# Fitting a minibinder to the nucleoid-associated protein COA43_06135

A surface that mixes charged and oily groups poses a chemical problem: a binder must cover the nonpolar parts without stripping water from charges that it cannot pair. This site on COA43_06135, a nucleoid-associated protein from Pseudomonadota, set aspartates and glutamates among aliphatic side chains, beside a glycine loop that offered only backbone.

Target sequence: MKDIMGLMKQAKTMQEKMEHAKAQVADLVAEGNSGGGLVRLTISGEGHMQSLKIDPVLVDKDEIEILEDLVIAAFHDAKVKMDQKQQETMKSAMGDLQLPPGLDMPF

Starting minibinder, 94 residues: SRALDRLYEYAARLLSPDEGEAEELLAEMRAVKDAVTPRGFRRLRRNVVAARDRIQVIEDDESLSDAEKRERISELRERYMRHMFRILEEDANA

Folding the sequences together gives this model.
């Protein structure tokens, strides 16, 4: 029979690391760009947009759709970068954890 | 100019679903405007870059089927084609 107390201790450690990683994720910031830097914005790990910078060259009443599309693209870029940061943060927070036999994925 | 020719070639490939339609669009752009002002060139380039970036957003959207992606990209191509010819017309009148 497997050591149940050892498994429970590892589960508690994993839960604590997961809670810490979630707090780290919430504090992450990623910057997105579009149009070669004409639009720049940042988002937080909680998904809030924190800043938006638009190059004045894009301010043109006859080209509003261009600006709108570049803002959408900059957010997409930030989201891709944020997803990567969240994966890396979670992997780092969980990477030292030794799983009990039967939970160990050998990949 | 060489820069304008490269921009037209890139735009035609970006805004057309296949090589045959790209060649037709390229010929049409050249027939309408052989030269543009520096402002016209910057506006055309911004148009092309915005279309490229938005197509990438659609291609990356995992909530869309392949058919939905094709439809959205087709609609975007038509819209940006209209923007491009509007820019060419406005540049000719400047």
């Amino acid at each position: 029979m497997k050591d149940i107390m050892g498994l429970m201790k590892q589960a508690k450690t994993m839960q604590e690391k997961m809670e810490h990683a979630k707090a780290q994720v919430a504090d992450l910031v990623a910057e997105g760009n579009s149009g070669g830097g004409l639009v720049r914005l940042t988002i937080s790990g909680e998904g809030h947009m924190q800043s938006l910078k638009i190059d004045p060259v894009l301010v043109d009443k006859d080209e509003i759709e261009i600006l709108e599309d570049l803002v959408i693209a900059a957010f997409h870029d930030a989201k891709v970068k944020m997803d990567q940061k969240q994966q890396e943060t979670m992997k780092s927070a969980m990477g030292d954890l030794q799983l009990p036999p039967g939970l160990d994925m050998p990949f | 100019s060489r820069a304008l020719d490269r921009l037209y070639e890139y735009a035609a490939r970006l805004l057309s679903p296949d090589e045959g339609e790209a060649e037709e669009l390229l010929a049409e752009m050249r027939a309408v405007k052989d030269a543009v002002t520096p402002r016209g060139f910057r506006r055309l380039r911004r148009n092309v870059v915005a279309a490229r970036d938005r197509i990438q957003v659609i291609e990356d959207d995992e909530s869309l089927s392949d058919a939905e992606k094709r439809e959205r990209i087709s609609e975007l191509r038509e819209r940006y084609m209209r923007h491009m010819f509007r820019i060419l017309e406005e540049d000719a009148n400047a």

All structures and outcomes here were predicted by a structural model, and although plausible, they have not been verified by experiment. Each variant was made from and compared with the parent, meaning the best design up to that point.

## 1. Asp53Thr

Asp53, on the binder's third helix, hydrogen-bonded to the backbone of target Gly35. With threonine there, the model judged binding far less likely. It could not place the binder with confidence, so no new contacts could be read. Threonine's short, branched, neutral side chain was probably a poor substitute for a carboxylate reaching toward the loop.

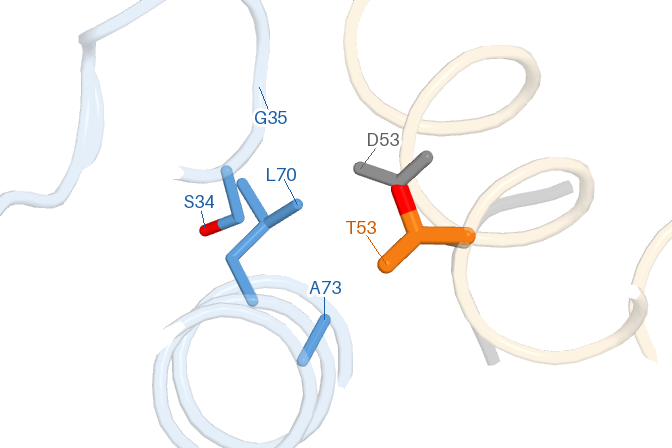
Asp53Thr, with the old side chain in gray, the new one in orange, and target Ser34, Gly35, Leu70 and Ala73 in blue. In every panel, a dashed line is a polar contact in that particular model; a bond that most other predictions lack is treated as absent in the text.

## 2. Arg43His

Binder Arg43, also on helix 3, formed a salt bridge with target Glu63. The histidine variant was about as likely to bind, by the model, and was not kept. His43 hydrogen-bonded to Glu63 and lay against it, while that glutamate gained a salt bridge to binder Arg86 and lost one to binder Arg46. These exchanges may have balanced out.

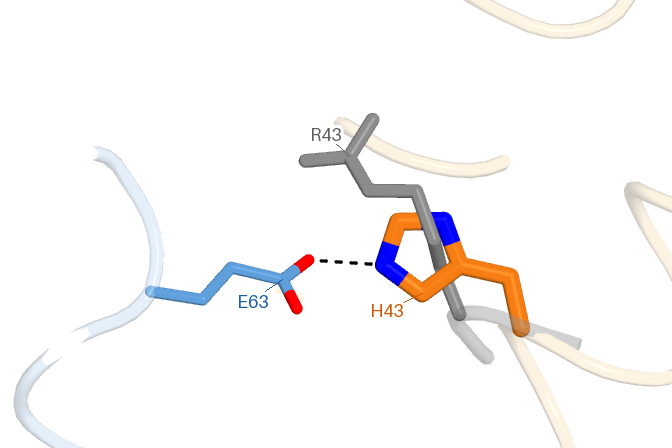
Arg43His beside target Glu63.

## 3. Arg46Ile

On helix 3, binder Arg46 touched three target residues: it rested against Leu38, hydrogen-bonded to the Val57 backbone and paired with the charge of Glu63. Isoleucine made binding far more likely in the model, and this variant became the parent.

Ile46 nestled against target Leu38, Val57 and Leu58. Burying hydrocarbon against hydrocarbon apparently outweighed the loss of arginine's polar contacts and of a hydrogen bond between binder His83 and target Glu65. Exposed polar pairs often contribute little, because water competes for both partners.

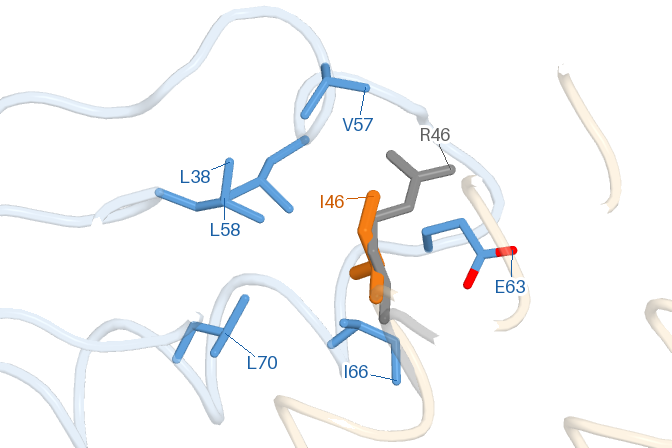
Arg46Ile among target Leu38, Val57, Leu58, Glu63, Ile66 and Leu70.

## 4. Arg30Glu

Arg30, on binder helix 2, had no consistent contact with the target. Reversing its charge left the predicted chance of binding essentially unchanged, and the parent stayed. Glu30 found no steady partner either, which probably explained the indifference. Elsewhere, binder Glu90 came near the like charge of target Asp62 without evident cost.

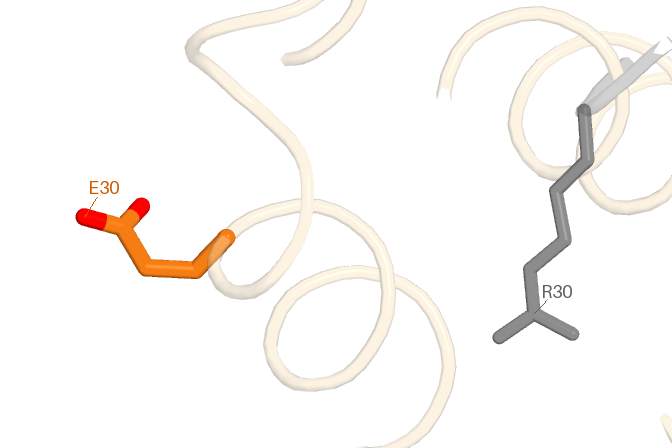
Arg30Glu, with the old binder overlaid on the new pose and no target residue near enough to draw.

## 5. Tyr80Ile

From helix 4, binder Tyr80 leaned on target Ile66 and hydrogen-bonded to target Asp69. The model found the variant about as likely to bind as the parent, which was retained. Ile80 made no steady contact, but binder Ala50 now met target Ile66, perhaps offsetting the loss.

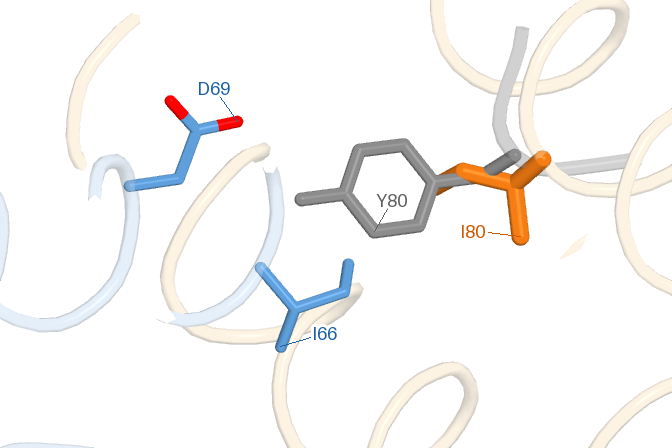
Tyr80Ile near target Ile66 and Asp69.

## 6. Ala50Val

Binder Ala50, on helix 3, set its methyl group against target Leu70. Valine left the design far less likely to bind, by the model, and no reliable complex emerged. There was probably too little room for a branched side chain where the two helices met.

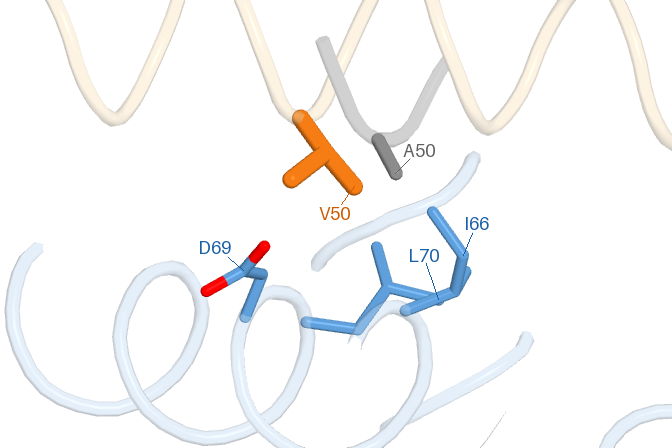
Ala50Val with target Ile66, Asp69 and Leu70.

## 7. Arg54Glu

Arg54, on binder helix 3, lay along target Asp69 and Ile72 and formed a salt bridge with the aspartate. The predicted likelihood of binding fell sharply with glutamate. The model reached no trustworthy arrangement, plausibly because attraction to Asp69 had turned into repulsion.

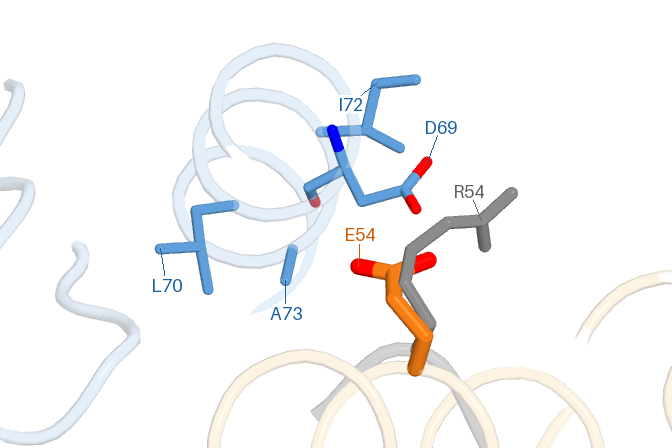
Arg54Glu with target Asp69, Leu70, Ile72 and Ala73.

## 8. Arg42Ser

Binder Arg42, on helix 3, rested on target Val57. Serine made no appreciable difference to the modelled chance of binding and was not adopted. It only grazed that valine, suggesting a dispensable contact, although binder Arg79 also gained packing against target Glu65, and binder Arg86 a salt bridge to target Glu63.

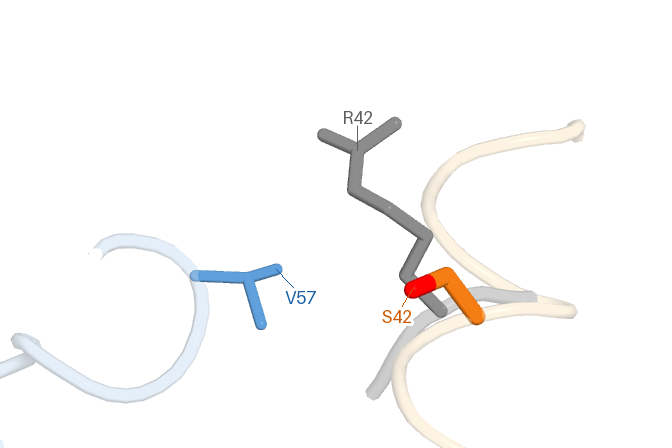
Arg42Ser beside target Val57.

## 9. Val49Leu

Val49, on binder helix 3, sat against target Gly35. By the model, the leucine variant was more likely to bind, and it became the parent, carrying Ile46 forward. Leu49 touched the same glycine, so the contacts alone did not explain the gain. Leucine may have fitted the loop more closely, and it generally suits helices better than valine does.

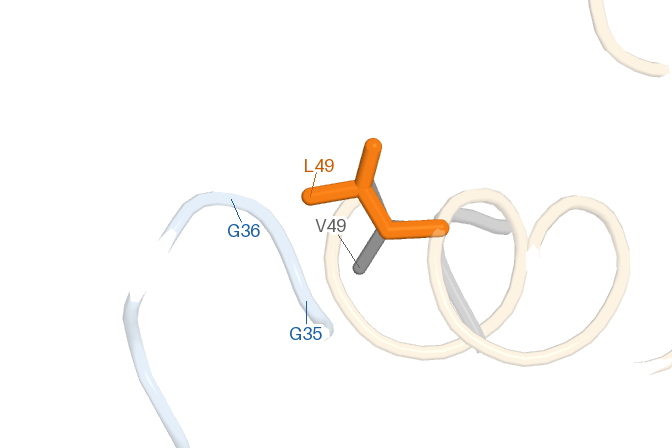
Val49Leu next to target Gly35 and Gly36.

## 10. Tyr80Ile

In the new parent, binder Tyr80 lay against target Ile66 and Asp69, still hydrogen-bonding to the latter. Binding was again predicted to be about equally likely with isoleucine, so the parent stood. Ile80 scarcely reached either residue, while binder Arg79 settled against target Glu65. The tyrosine's hydrogen bond seemed to add little.

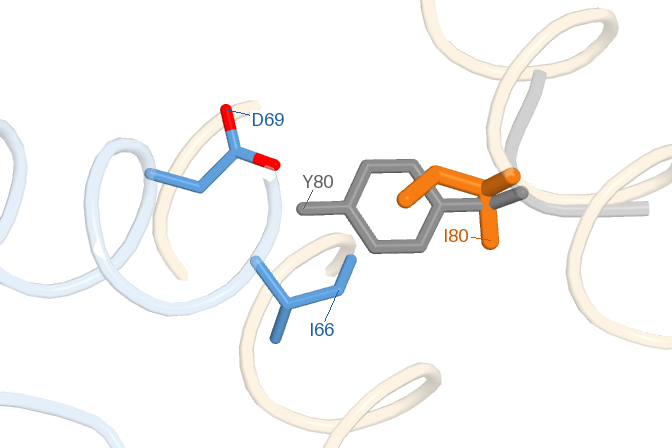
Tyr80Ile with target Ile66 and Asp69.

## 11. Arg42Ser

Binder Arg42 still contacted target Val57 in the Leu49 parent. The model rated the serine variant neither more nor less likely to bind, and it was set aside. As before, the valine contact faded and binder Arg79 met target Glu65, reinforcing the inference that position 42 mattered little.

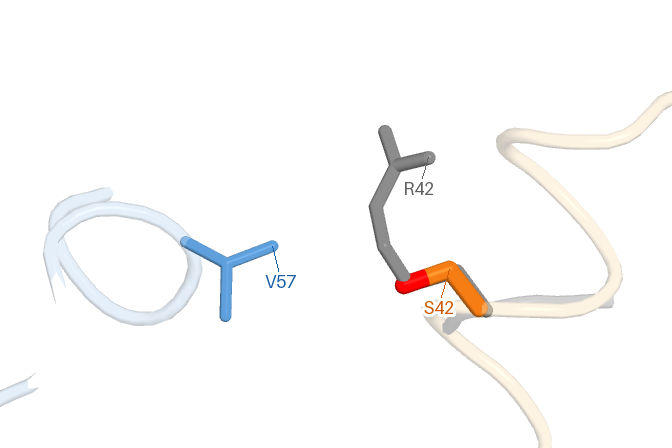
Arg42Ser near target Val57.

## 12. Ile46Tyr + Arg54Tyr

Binder Ile46 covered target Leu38, Val57 and Leu58, while binder Arg54 touched target Ile72 and formed its salt bridge with target Asp69. Together, the tyrosines made binding far less likely in the model. Each kept its predecessor's packing partners, but the salt bridge disappeared. That loss, crowding by the ring at position 46, or both could have been responsible, since neither mutation was tested alone.

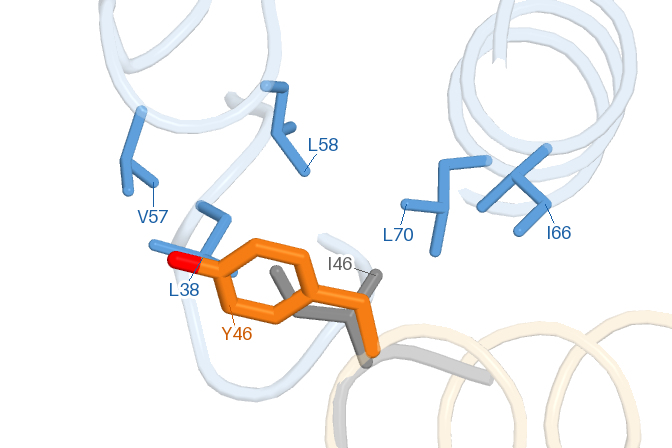
Ile46Tyr among target Leu38, Val57, Leu58, Ile66 and Leu70.

## 13. Asn47Ala + Tyr80Ile

Asn47, on binder helix 3, only brushed target Ile66, and binder Tyr80 held its contacts with target Ile66 and Asp69. This variant was more likely to bind, by the model, and both mutations passed into the parent.

Neither new side chain made much contact, but binder Arg43 gained packing against target Glu63, as did binder Ala50 against target Ile66. A small, helix-favoring alanine may have let helix 3 sit closer. Tyr80Ile alone had been neutral on the same parent, which pointed to Asn47Ala, acting either by itself or in combination.

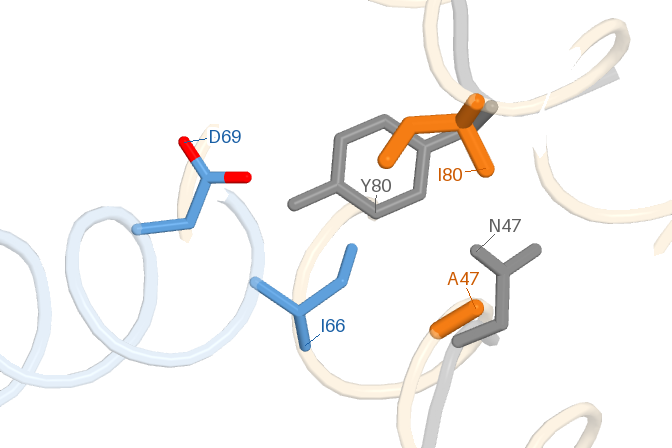
Asn47Ala + Tyr80Ile with target Ile66 and Asp69.

## 14. Arg42Glu

Binder Arg42 now made only glancing contact with target Val57. Glutamate left the computed likelihood of binding about level and was not carried forward. Glu42 did pack against the valine, but this apparently peripheral position tolerated even a charge reversal.

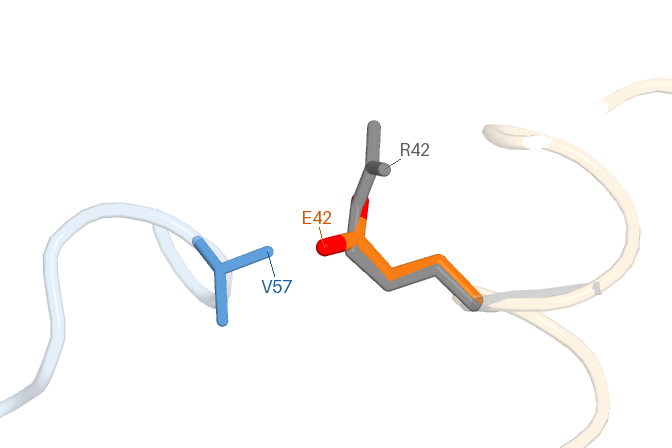
Arg42Glu beside target Val57.

## 15. Asp53Glu

The parent's Asp53 retained its hydrogen bond to the backbone of target Gly35. With glutamate, the model considered binding about as likely, and the parent remained. Glu53 preserved the bond and reached target Ser34, while binder Ala50 lost touch with target Ile66. Set beside the threonine result, this suggested that the carboxylate mattered more than the exact length of its side chain.

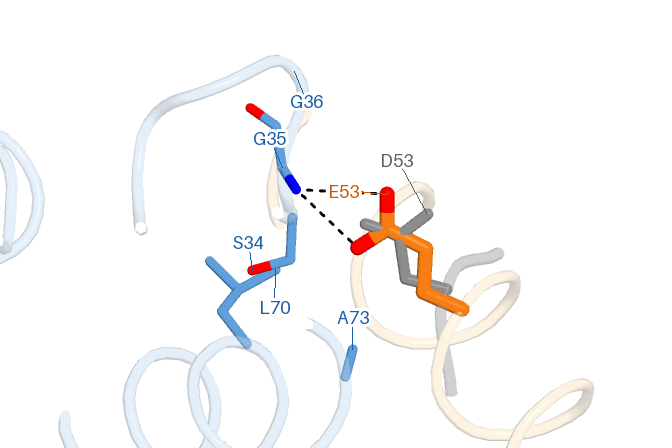
Asp53Glu with target Ser34, Gly35, Gly36, Leu70 and Ala73.

## 16. Ala50Phe

Binder Ala50 was tucked against target Ile66 and Leu70. Phenylalanine made the design far less likely to bind, according to the model, which could not settle on a placement. As with valine, the likely cause was lack of space: extra hydrophobic surface helps only where it fits.

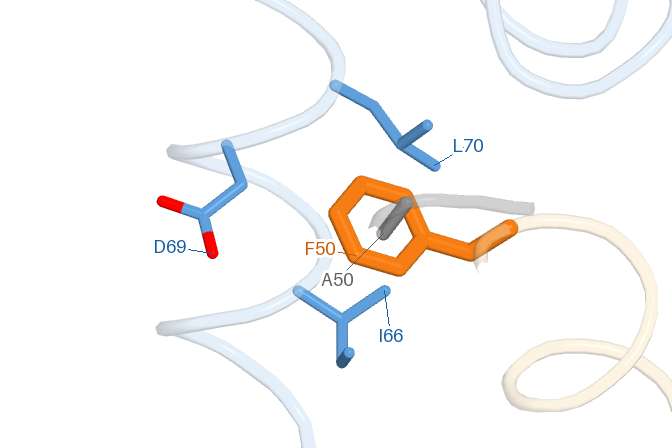
Ala50Phe with target Ile66, Asp69 and Leu70.

## 17. Tyr8Leu + Ala47Gln

Tyr8, on binder helix 1, had no stable target contact, and binder Ala47 hardly reached target Ile66. The pair lowered the predicted likelihood of binding and was dropped.

Leu8 likewise lacked a partner, whereas Gln47 pressed against target Ile66. Binder Arg79 gained packing and a salt bridge with target Glu65, but binder Arg39 lost its salt bridge to target Asp60, and binder Arg43 and His83 lost packing against target Glu63 and Ile66, respectively. Glutamine may have shifted the interface, or Leu8 may have disturbed the binder's fold; their effects could not be separated.

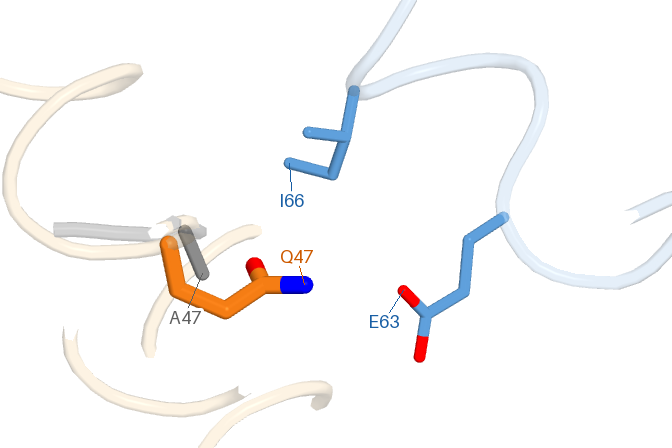
Ala47Gln near target Glu63 and Ile66.

## 18. Arg42Met

The parent's Arg42 just skimmed target Val57. By the model, methionine left binding about as likely as before, so arginine stayed. Met42 lay more fully against the valine, but as with glutamate, this contact seemed to add little.

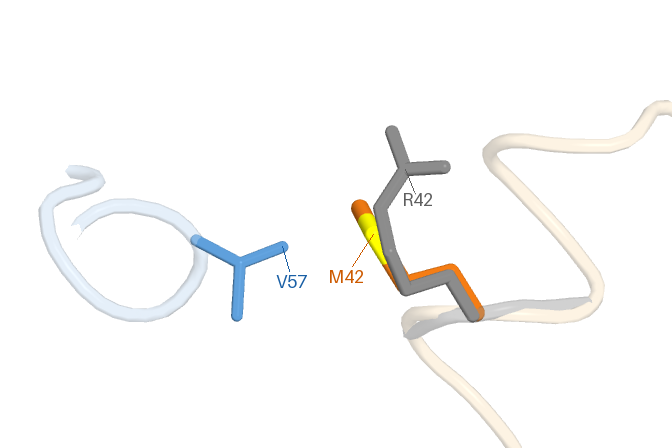
Arg42Met beside target Val57.

## What this target wants from a binder

The best design carried Arg46Ile + Asn47Ala + Val49Leu + Tyr80Ile. The model placed its interface confidently and found it far more likely to bind than the start.

Final sequence: SRALDRLYEYAARLLSPDEGEAEELLAEMRAVKDAVTPRGFRRLRIAVLAARDRIQVIEDDESLSDAEKRERISELRERIMRHMFRILEEDANA

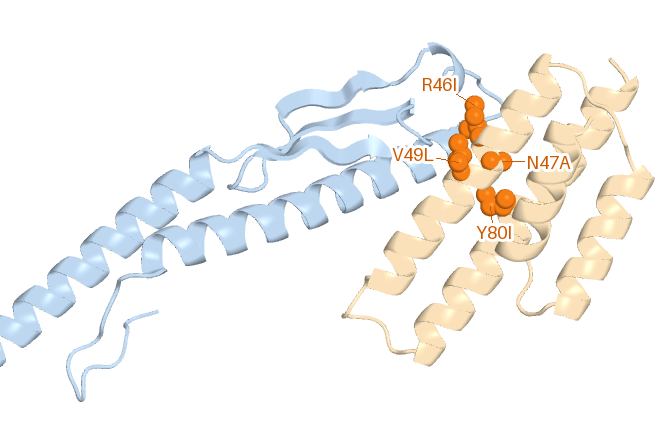
The whole final complex, with the target in pale blue, the binder in pale orange and side chains that differ from the start as orange spheres.

The predictions favored an interface carried by binder helix 3. They called for an aliphatic side chain at position 46 against target Leu38 and Leu58, and for leucine over valine at 49 beside target Gly35. They also favored alanine at 50 against target Ile66 and Leu70, a carboxylate at 53 for the target Gly35 backbone, and arginine at 54 opposite target Asp69. Alanine appeared preferable at 47, though that evidence came only from paired mutations.

Binder positions 30, 42, 43 and 80 tolerated the substitutions tried. The binder's Arg39, Val57, Asp60, Arg79 and His83 also contacted the target, but were never varied. The predictions argued against added bulk at binder position 50, threonine at 53, a negative charge at 54, and tyrosines at 46 and 54 together.